A minibinder against a bacterial peroxiredoxin, swap by swap

Our target was a bacterial peroxiredoxin, with this sequence: METDKKGLSIIFHSGSYDRMYHGFSIVLVALALGREVRCFFTYWALQYLVKGKSVFQLNEEGQIHRKLLEDHMKKGHIQEISEILTQAKAMGAKFYVCTNSMGLLNISRDELVNEVDKSMGLTTFLAETGHDQILFI

The starting design was an 82-residue minibinder: NLNRGKAIFKGMSPEAQEKLLIFASFLRGQLAIPRDGKFSPEEVEESREEFILVLMEFVKNQSSKPLSDQQKRNVAEWLMSL

Here is the predicted structure of the unmutated complex.
Amino acid sequence: METDKKGLSIIFHSGSYDRMYHGFSIVLVALALGREVRCFFTYWALQYLVKGKSVFQLNEEGQIHRKLLEDHMKKGHIQEISEILTQAKAMGAKFYVCTNSMGLLNISRDELVNEVDKSMGLTTFLAETGHDQILFI
Amino acid sequence: NLNRGKAIFKGMSPEAQEKLLIFASFLRGQLAIPRDGKFSPEEVEESREEFILVLMEFVKNQSSKPLSDQQKRNVAEWLMSL
């Protein structure tokens, strides 16, 4: 490993747009820098992966800034999650979904967008990413 | 416009050119966020330089050869024209 192109793993837990968008911004930049990127979607973040569901959700903290974010989105400064998710996949991101979270939310694989590469448990994810830089969002 | 990026980097594979346009579209959105009036000219330039550097690194990673000085200049000029 001559250069530090260490893999990056991002666990997406939050269902809030602001955290999802910034997390995907990190994904795009890391991919552009030549790093391998793996995304593990858990809990409330799964809602953004449901086919045909348009989601713009903000947690309590983010609600204070709803108008600010909507204004920037109208101006094209920031994007809907469905758009940046598609961009991240096209750039080479790997998308994994947590099987326990799917069970908790009663979501099956066929309800999730085609961009999902596979489902797995947390044990498998951590075992496969043991040498990655890991972020929790 | 983004299609001019393809002309600049025509030595790249079609797949790499597509990824270039995707990433450039993301950077364009970020560059459009207003910075004037809140930042010194130096701070504005520094933030723009960051986007140029990451795009140059992307182009470098898609190429089997080092970028020529002209290619580096073309990348910088193209991004700043967005």

Let's look at the site. Its middle was a largely hydrophobic, helical patch of target residues S25, L28, V29, A32, I84, Q87 and M91, covered by K19, I22, F23 and F26 from the binder's second helix. On one side, binder Q30 hydrogen-bonded to target Y21 and, along with binder A32, I33 and P34, met a target loop at H77. On the other, V54, E57, F58 and N61 from the binder's third helix gathered around target A32, L33 and K5.

None of these binders was made or tested, so every structure and outcome is computed rather than measured. Each mutant was built on the best design so far, which I'll call the template, and compared with it.

We begin with F26->S. According to the prediction, this mutant bound the target worse than the template. The phenylalanine had rested against target S25, L28 and I84, whereas serine only grazed L28 and Q87. The hydrogen bonds from binder Q30 to target Y21 and from binder A32 to target H77 also went. A small polar side chain probably left too much of the patch uncovered.

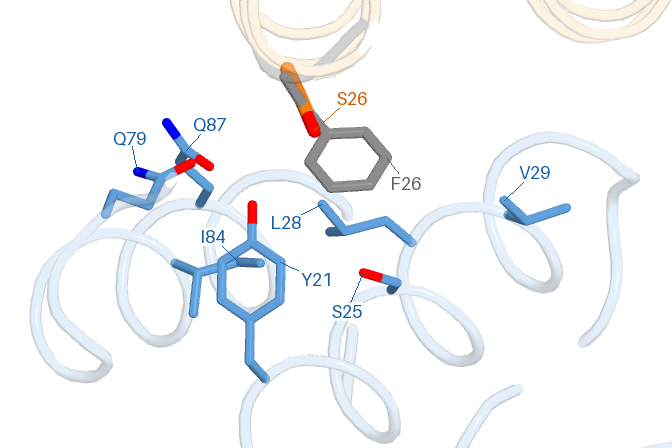
F26->S near target S25, L28 and I84, with the old side chain in gray, the new one in orange and target residues in blue. Here and below, any dashes link polar atoms that lie close in one sampled model; the text follows the consensus of the predictions, so the two can differ.

Next came I22->A, and the mutant's computed affinity was seemingly lower than the template's. Isoleucine had lain against target Q87 and M91, and with alanine the binder could not be placed reliably. A lone methyl group was presumably too short to reach them.

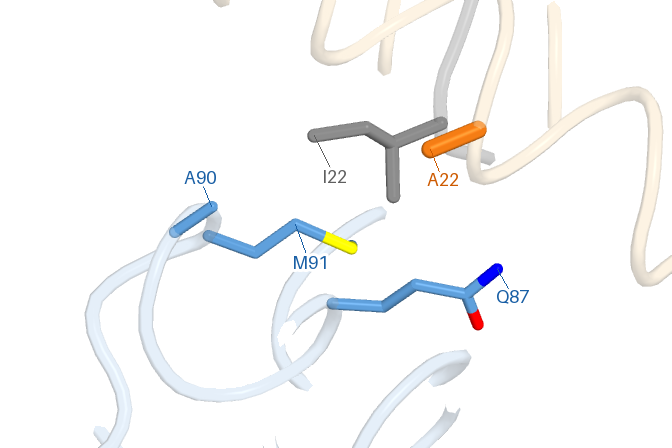
I22->A beside target Q87, A90 and M91.

The sequence containing E18->K/F26->W was predicted to bind far more tightly, and it became the template. Tryptophan kept the phenylalanine's contacts, reached target V29 and hydrogen-bonded to target Y21, while binder F58 picked up target M91. Binder K18 just brushed target A90, where glutamate had made no lasting contact. A larger ring with a hydrogen-bond donor plausibly suited this greasy patch with its polar rim, but the swaps came together, so neither can take sole credit.

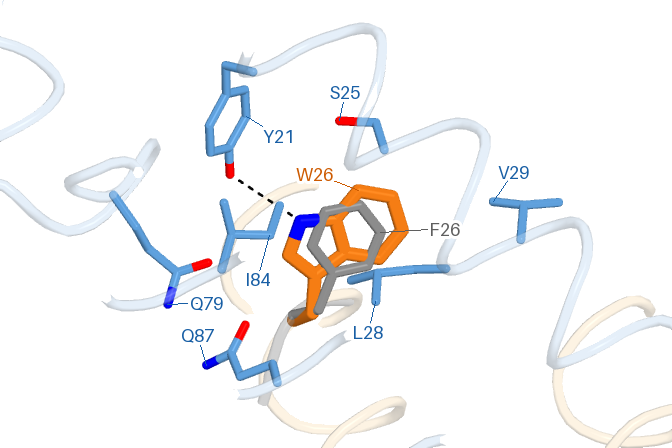
F26->W among target Y21, S25, L28, V29 and I84.

Should F39->L be made, the prediction ran, recognition of the target would continue about unaltered. Neither side chain at this binder loop position kept in touch with the target, and the swap was not carried forward.

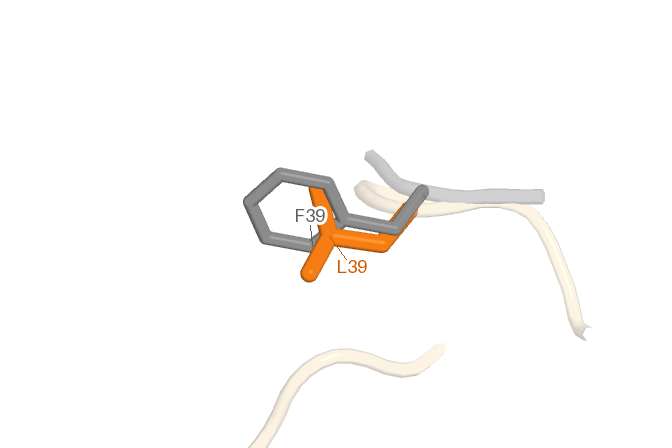
F39->L, with no target residue near enough to be drawn.

With F23->K/E57->I, the predicted affinity fell sharply, and no dependable bound arrangement emerged. In the template, binder F23 sat among target L28, V29, A32 and M91, while binder E57 touched target L33 and formed a salt bridge with target K5. Putting a charge into a hydrophobic spot could have done the damage, as could removing the salt bridge.

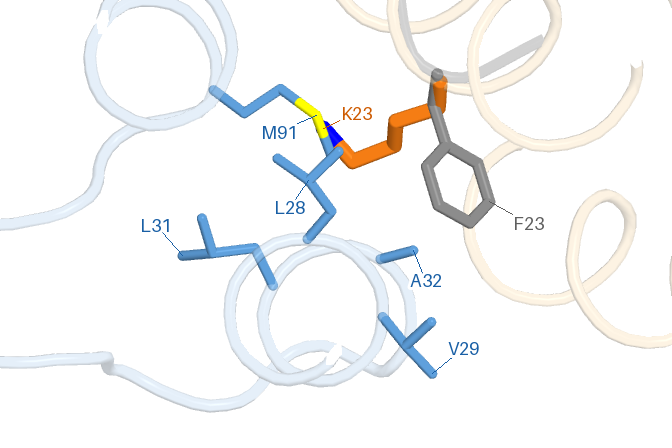
F23->K, overlaid on the earlier design's pose, with target L28, V29, A32 and M91.

The W26->I mutant's modelled affinity decreased greatly, and again the binder had no reliable placement. This single swap showed that the tryptophan itself mattered. Isoleucine is hydrophobic too, but it probably could not span target S25, L28, V29 and I84, and its side chain has no hydrogen bond to offer target Y21.

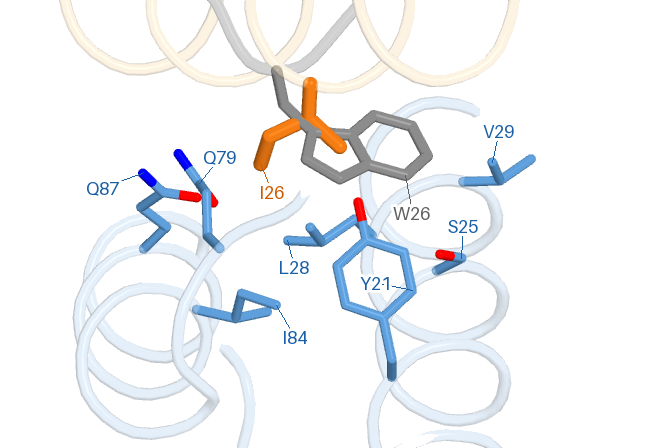
W26->I with target Y21, S25, L28, V29 and I84.

For I22->F/F23->A, the prediction was far worse binding than the template's, with no trustworthy structure to inspect. The ring may have crowded target Q87 and M91, where isoleucine had fitted, or alanine may have left a hollow over target L28, V29 and A32. Either way, an aromatic ring one position earlier did not make up for the one removed.

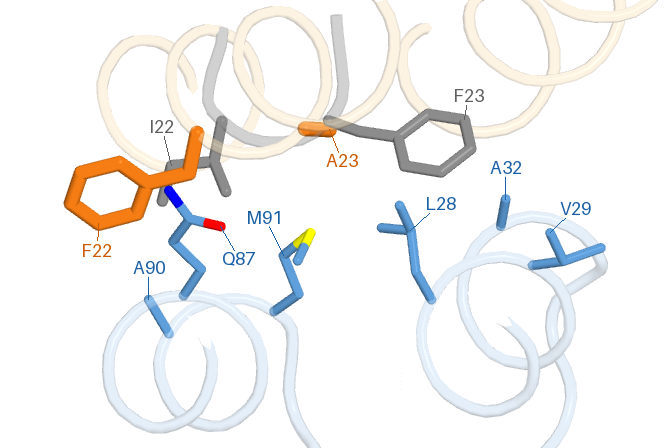
I22->F/F23->A facing target L28, V29, A32, Q87 and M91.

Then came Q30->L, whose predicted affinity appeared lower than the template's. Glutamine had hydrogen-bonded to target Y21, while leucine only skimmed target H77. Binder N61 gained a hydrogen bond to the backbone of target L33, but that apparently did not offset losing a polar partner at the rim.

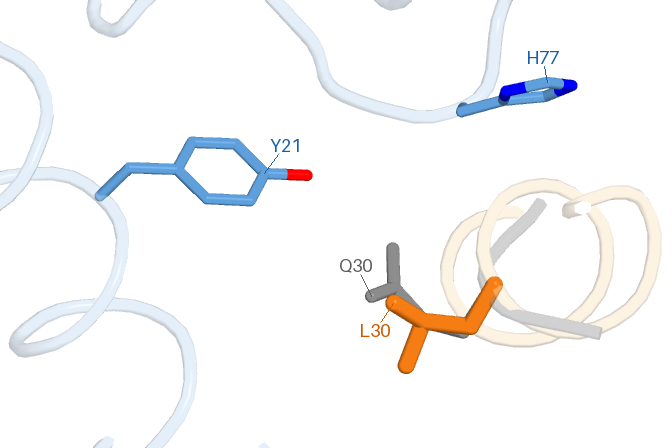
Q30->L near target Y21 and H77.

The sequence containing F23->I/V54->A/E57->L bound far more loosely in the computation. Binder I23 held target L28 and A32 but gave up V29 and M91. Binder A54 no longer reached target L33, and binder L57 touched it but could not pair with target K5. Binder F58 and N61 found some new packing, although F58 left target M91. The losses may well have added up, and we cannot tell their shares.

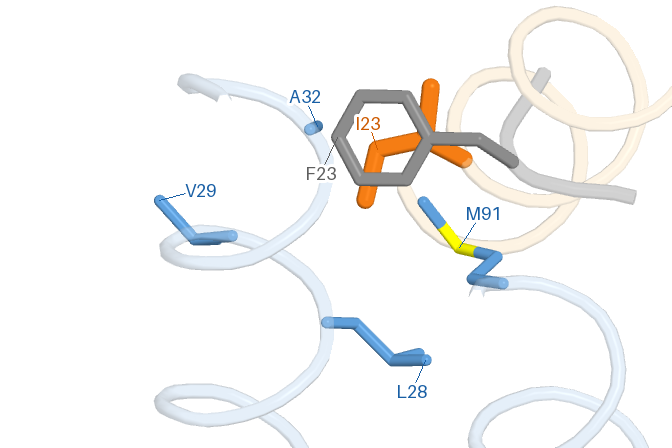
F23->I against target L28, V29, A32 and M91.

Should G29->R be made, recognition was expected to improve, and this mutant became the template. Glycine had scarcely met target G76 and H77. Arginine hydrogen-bonded to the backbone of target G76, lay along Q79 and formed a salt bridge with E83. Here the credit belongs to one swap, and the likely reason is that a long, positive side chain reached polar groups that glycine could not.

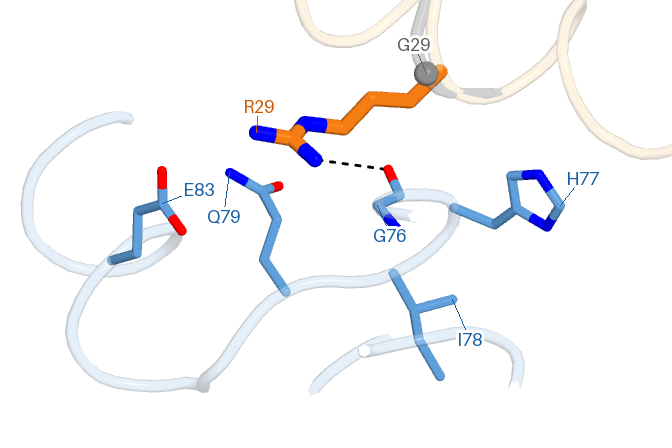
G29->R beside target G76, H77, Q79 and E83.

With K6->R/P34->V/F58->H, the computed affinity rose, and all three swaps entered the template. Binder position 6 stayed off the interface, and V34 gave up the proline's contact with target H77. Binder H58 left target M91 but stayed against target A32 and hydrogen-bonded to its backbone. Meanwhile, binder D36 settled against target H77 and formed a salt bridge with K75.

There were other trades. Binder W26 moved its hydrogen bond from target Y21 to S25, binder R29 lost target E83, and binder A32 lost its backbone bond to target H77. The new polar contacts on both flanks may explain the gain, but no swap was isolated.

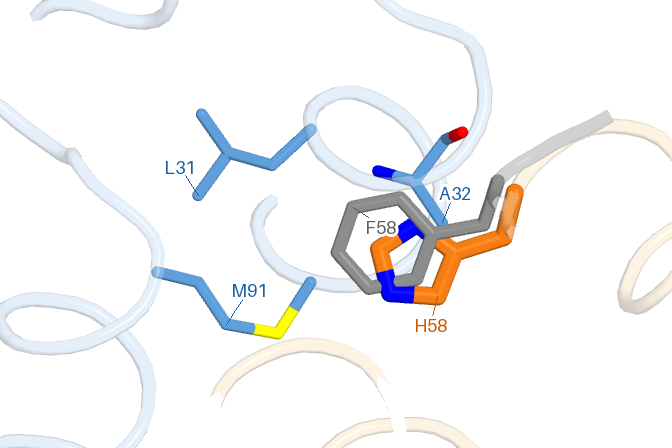
F58->H near target L31, A32 and M91.

The K19->E/E57->D mutant's predicted affinity decreased steeply. Both positions kept their packing, on target M91 and L33 respectively, but the shorter aspartate lost the salt bridge to target K5. Binder R29 regained target E83, and binder W26 lost its bond to target S25. Lost reach at 57 and reversed charge at 19 were both plausible causes.

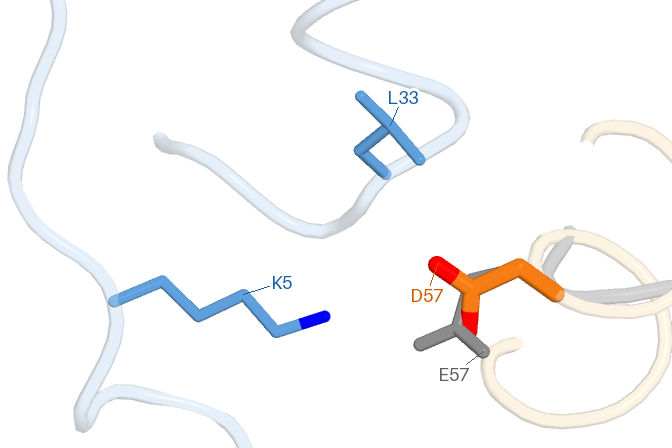
E57->D with target K5 and L33.

According to the prediction, K19->M/R29->K/N61->D bound far worse than the template. Methionine added a contact with target A32, but lysine lacked the arginine's bond to the backbone of target G76, and aspartate lost the asparagine's bonds to the backbone of target A32 and L33. Unlike asparagine, aspartate cannot donate a hydrogen bond to a carbonyl, which may have mattered. The whole binder shifted, gaining some contacts while its V54, E57 and H58 lost their packing.

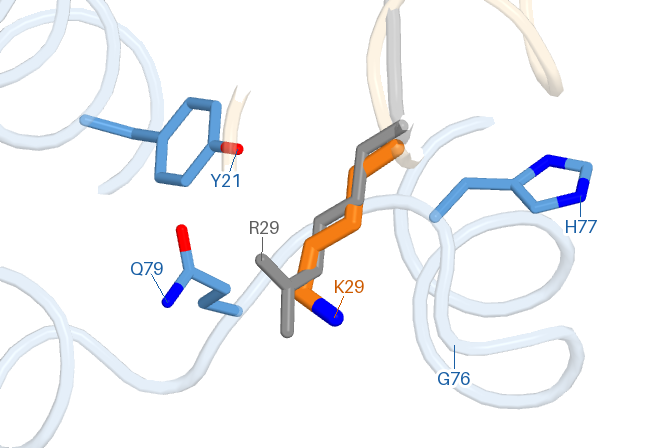
R29->K beside target G76, H77 and Q79.

For K10->S/A32->G/F39->L, the modelled affinity was seemingly about the same, so the template stood. Binder positions 10 and 39 made no lasting contact, and position 32 only brushed target H77 before and after. Notice that binder R29 regained target E83 and binder W26 lost its bond to target S25 with little net effect, suggesting that neither was decisive, or that they cancelled.

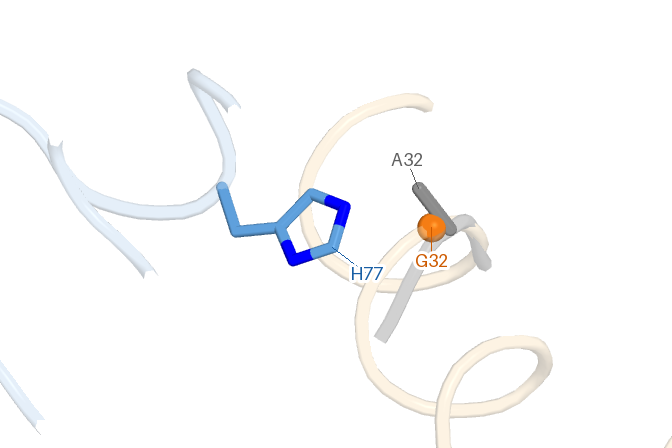
The binder's A32->G next to target H77.

The sequence containing I33->L/E57->Q/H58->W was predicted to bind much more loosely. The new leucine kept target H77 and added H72, but neutral glutamine let go of target K5 and L33, and tryptophan touched target A32 without the histidine's backbone bond. Binder F23 also lost target L28, and binder V54 lost target L33. Lost charge and added bulk may together have unsettled the third helix.

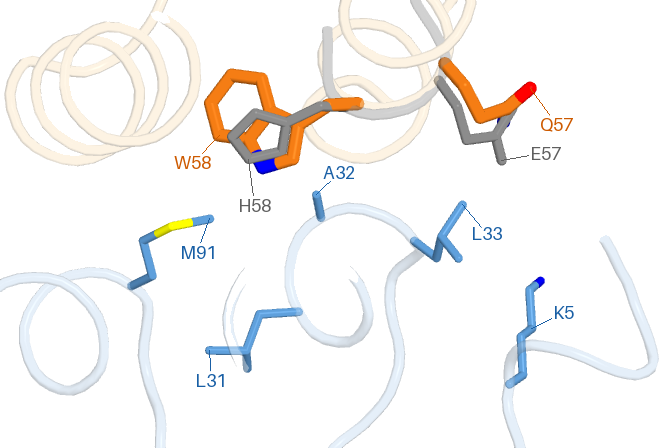
E57->Q/H58->W with target K5, A32, L33 and M91.

Should P14->A/K18->E/W26->F be made, recognition was expected to deteriorate badly. Binder position 14 stayed out of contact, and E18 lost the lysine's faint touch on target A90. Phenylalanine still covered target S25, L28 and V29, though without a hydrogen bond. Binder R29 traded its bond to target G76 for bonds to Q79 and Q87, binder N61 gained target K5, and binder V54 lost target L33. This supported the earlier pairing of K18 and W26 without separating them.

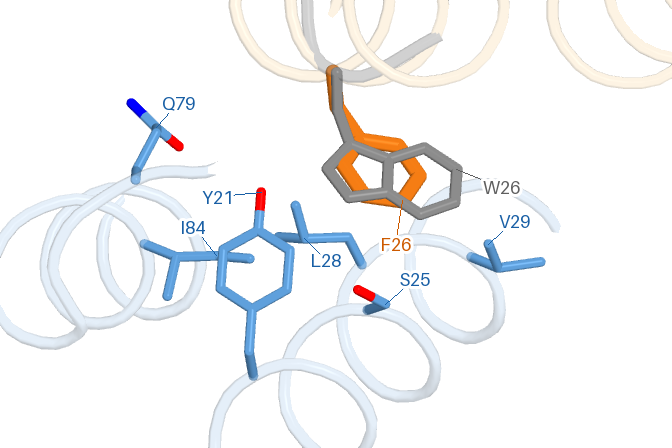
W26->F among target Y21, S25, L28 and V29.

With K19->H, the computed affinity fell a long way. Histidine kept the lysine's contact with target M91 and even hydrogen-bonded to the backbone of target A90, so the local contacts don't explain the result. Farther off, binder W26 lost its bond to target S25 and binder V54 left target L33, perhaps reflecting a subtly different seating.

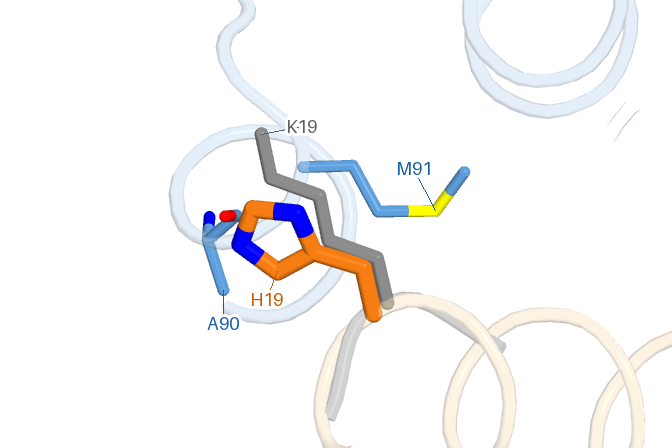
K19->H beside target A90 and M91.

The F23->Y mutant's predicted affinity decreased. Tyrosine met target L28, V29, A32 and M91 just as phenylalanine had, but those same distant contacts of binder W26 and V54 disappeared. The added hydroxyl was probably unwelcome in such nonpolar surroundings.

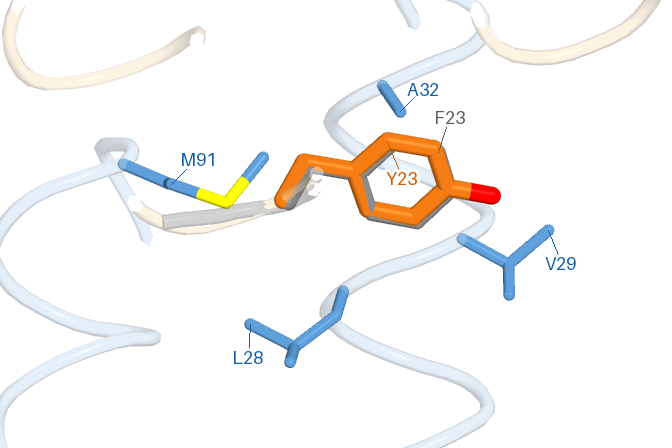
F23->Y against target L28, V29, A32 and M91.

According to the prediction, K18->R/K19->A/R29->K bound far worse than the template. Binder R18 made no lasting contact, A19 still touched target M91, and K29 lay against target H77 and Q79 without bonding to the G76 backbone. Binder W26 again lost its hydrogen bond and V54 its packing. Positive charge alone may not have sufficed at 29, although lysine was never tried there by itself.

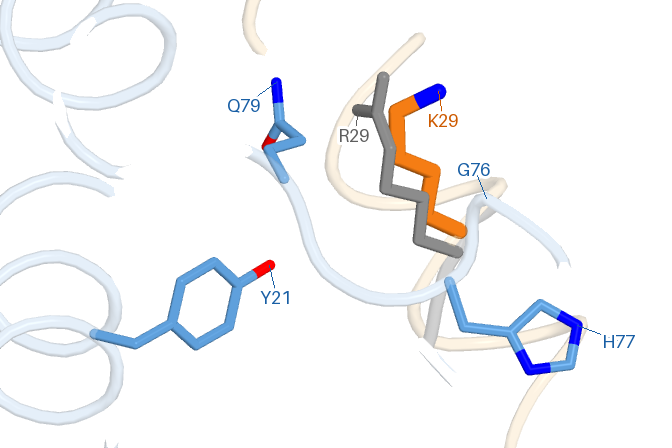
R29->K with target Y21, G76, H77 and Q79.

The best design overall therefore carried K6->R/E18->K/F26->W/G29->R/P34->V/F58->H. It was predicted to bind far better than the start, with a confidently modelled interface.

Its sequence was: NLNRGRAIFKGMSPEAQKKLLIFASWLRRQLAIVRDGKFSPEEVEESREEFILVLMEHVKNQSSKPLSDQQKRNVAEWLMSL

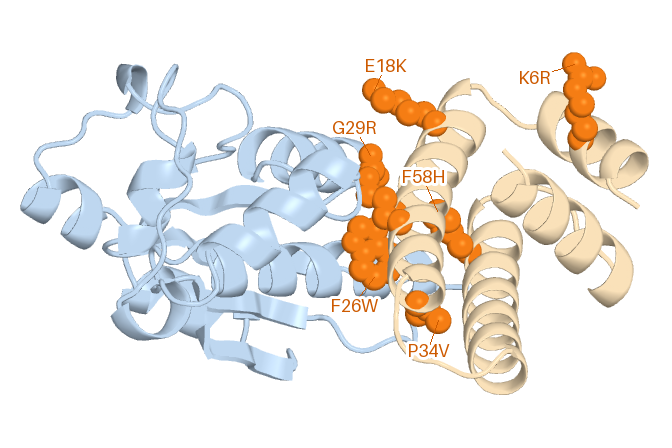
The whole final complex, with the target in pale blue, the binder in pale orange and the side chains that differ from the start as orange spheres.

So what did this target want? At the center, the predictions favored large hydrophobic side chains of the appropriate shape: binder I22 against target Q87 and M91, binder F23 among target L28, V29, A32 and M91, and binder W26 across target S25, L28 and V29. Beside them, they favored keeping lysine at binder position 19, though its contacts did not reveal why.

On the flanks, they favored polar groups with enough reach. Arginine at binder position 29 engaged the target loop at G76, and binder D36 paired with target K75. Glutamine beat leucine at binder position 30, although its bond to target Y21 was absent from the final complex. Across the site, the favored arrangement had binder V54 on target L33, binder E57 paired with target K5, and binder H58 and N61 bonded to the target backbone around A32 and L33, though that evidence came from combined swaps.

Swaps at binder positions 10, 32 and 39 made little predicted difference. What the predictions argued against was shrinking the central side chains or putting a charge or hydroxyl among them, replacing binder K19, and, less certainly, shortening or neutralizing binder E57 or giving up the hydrogen bonds to the target's backbone.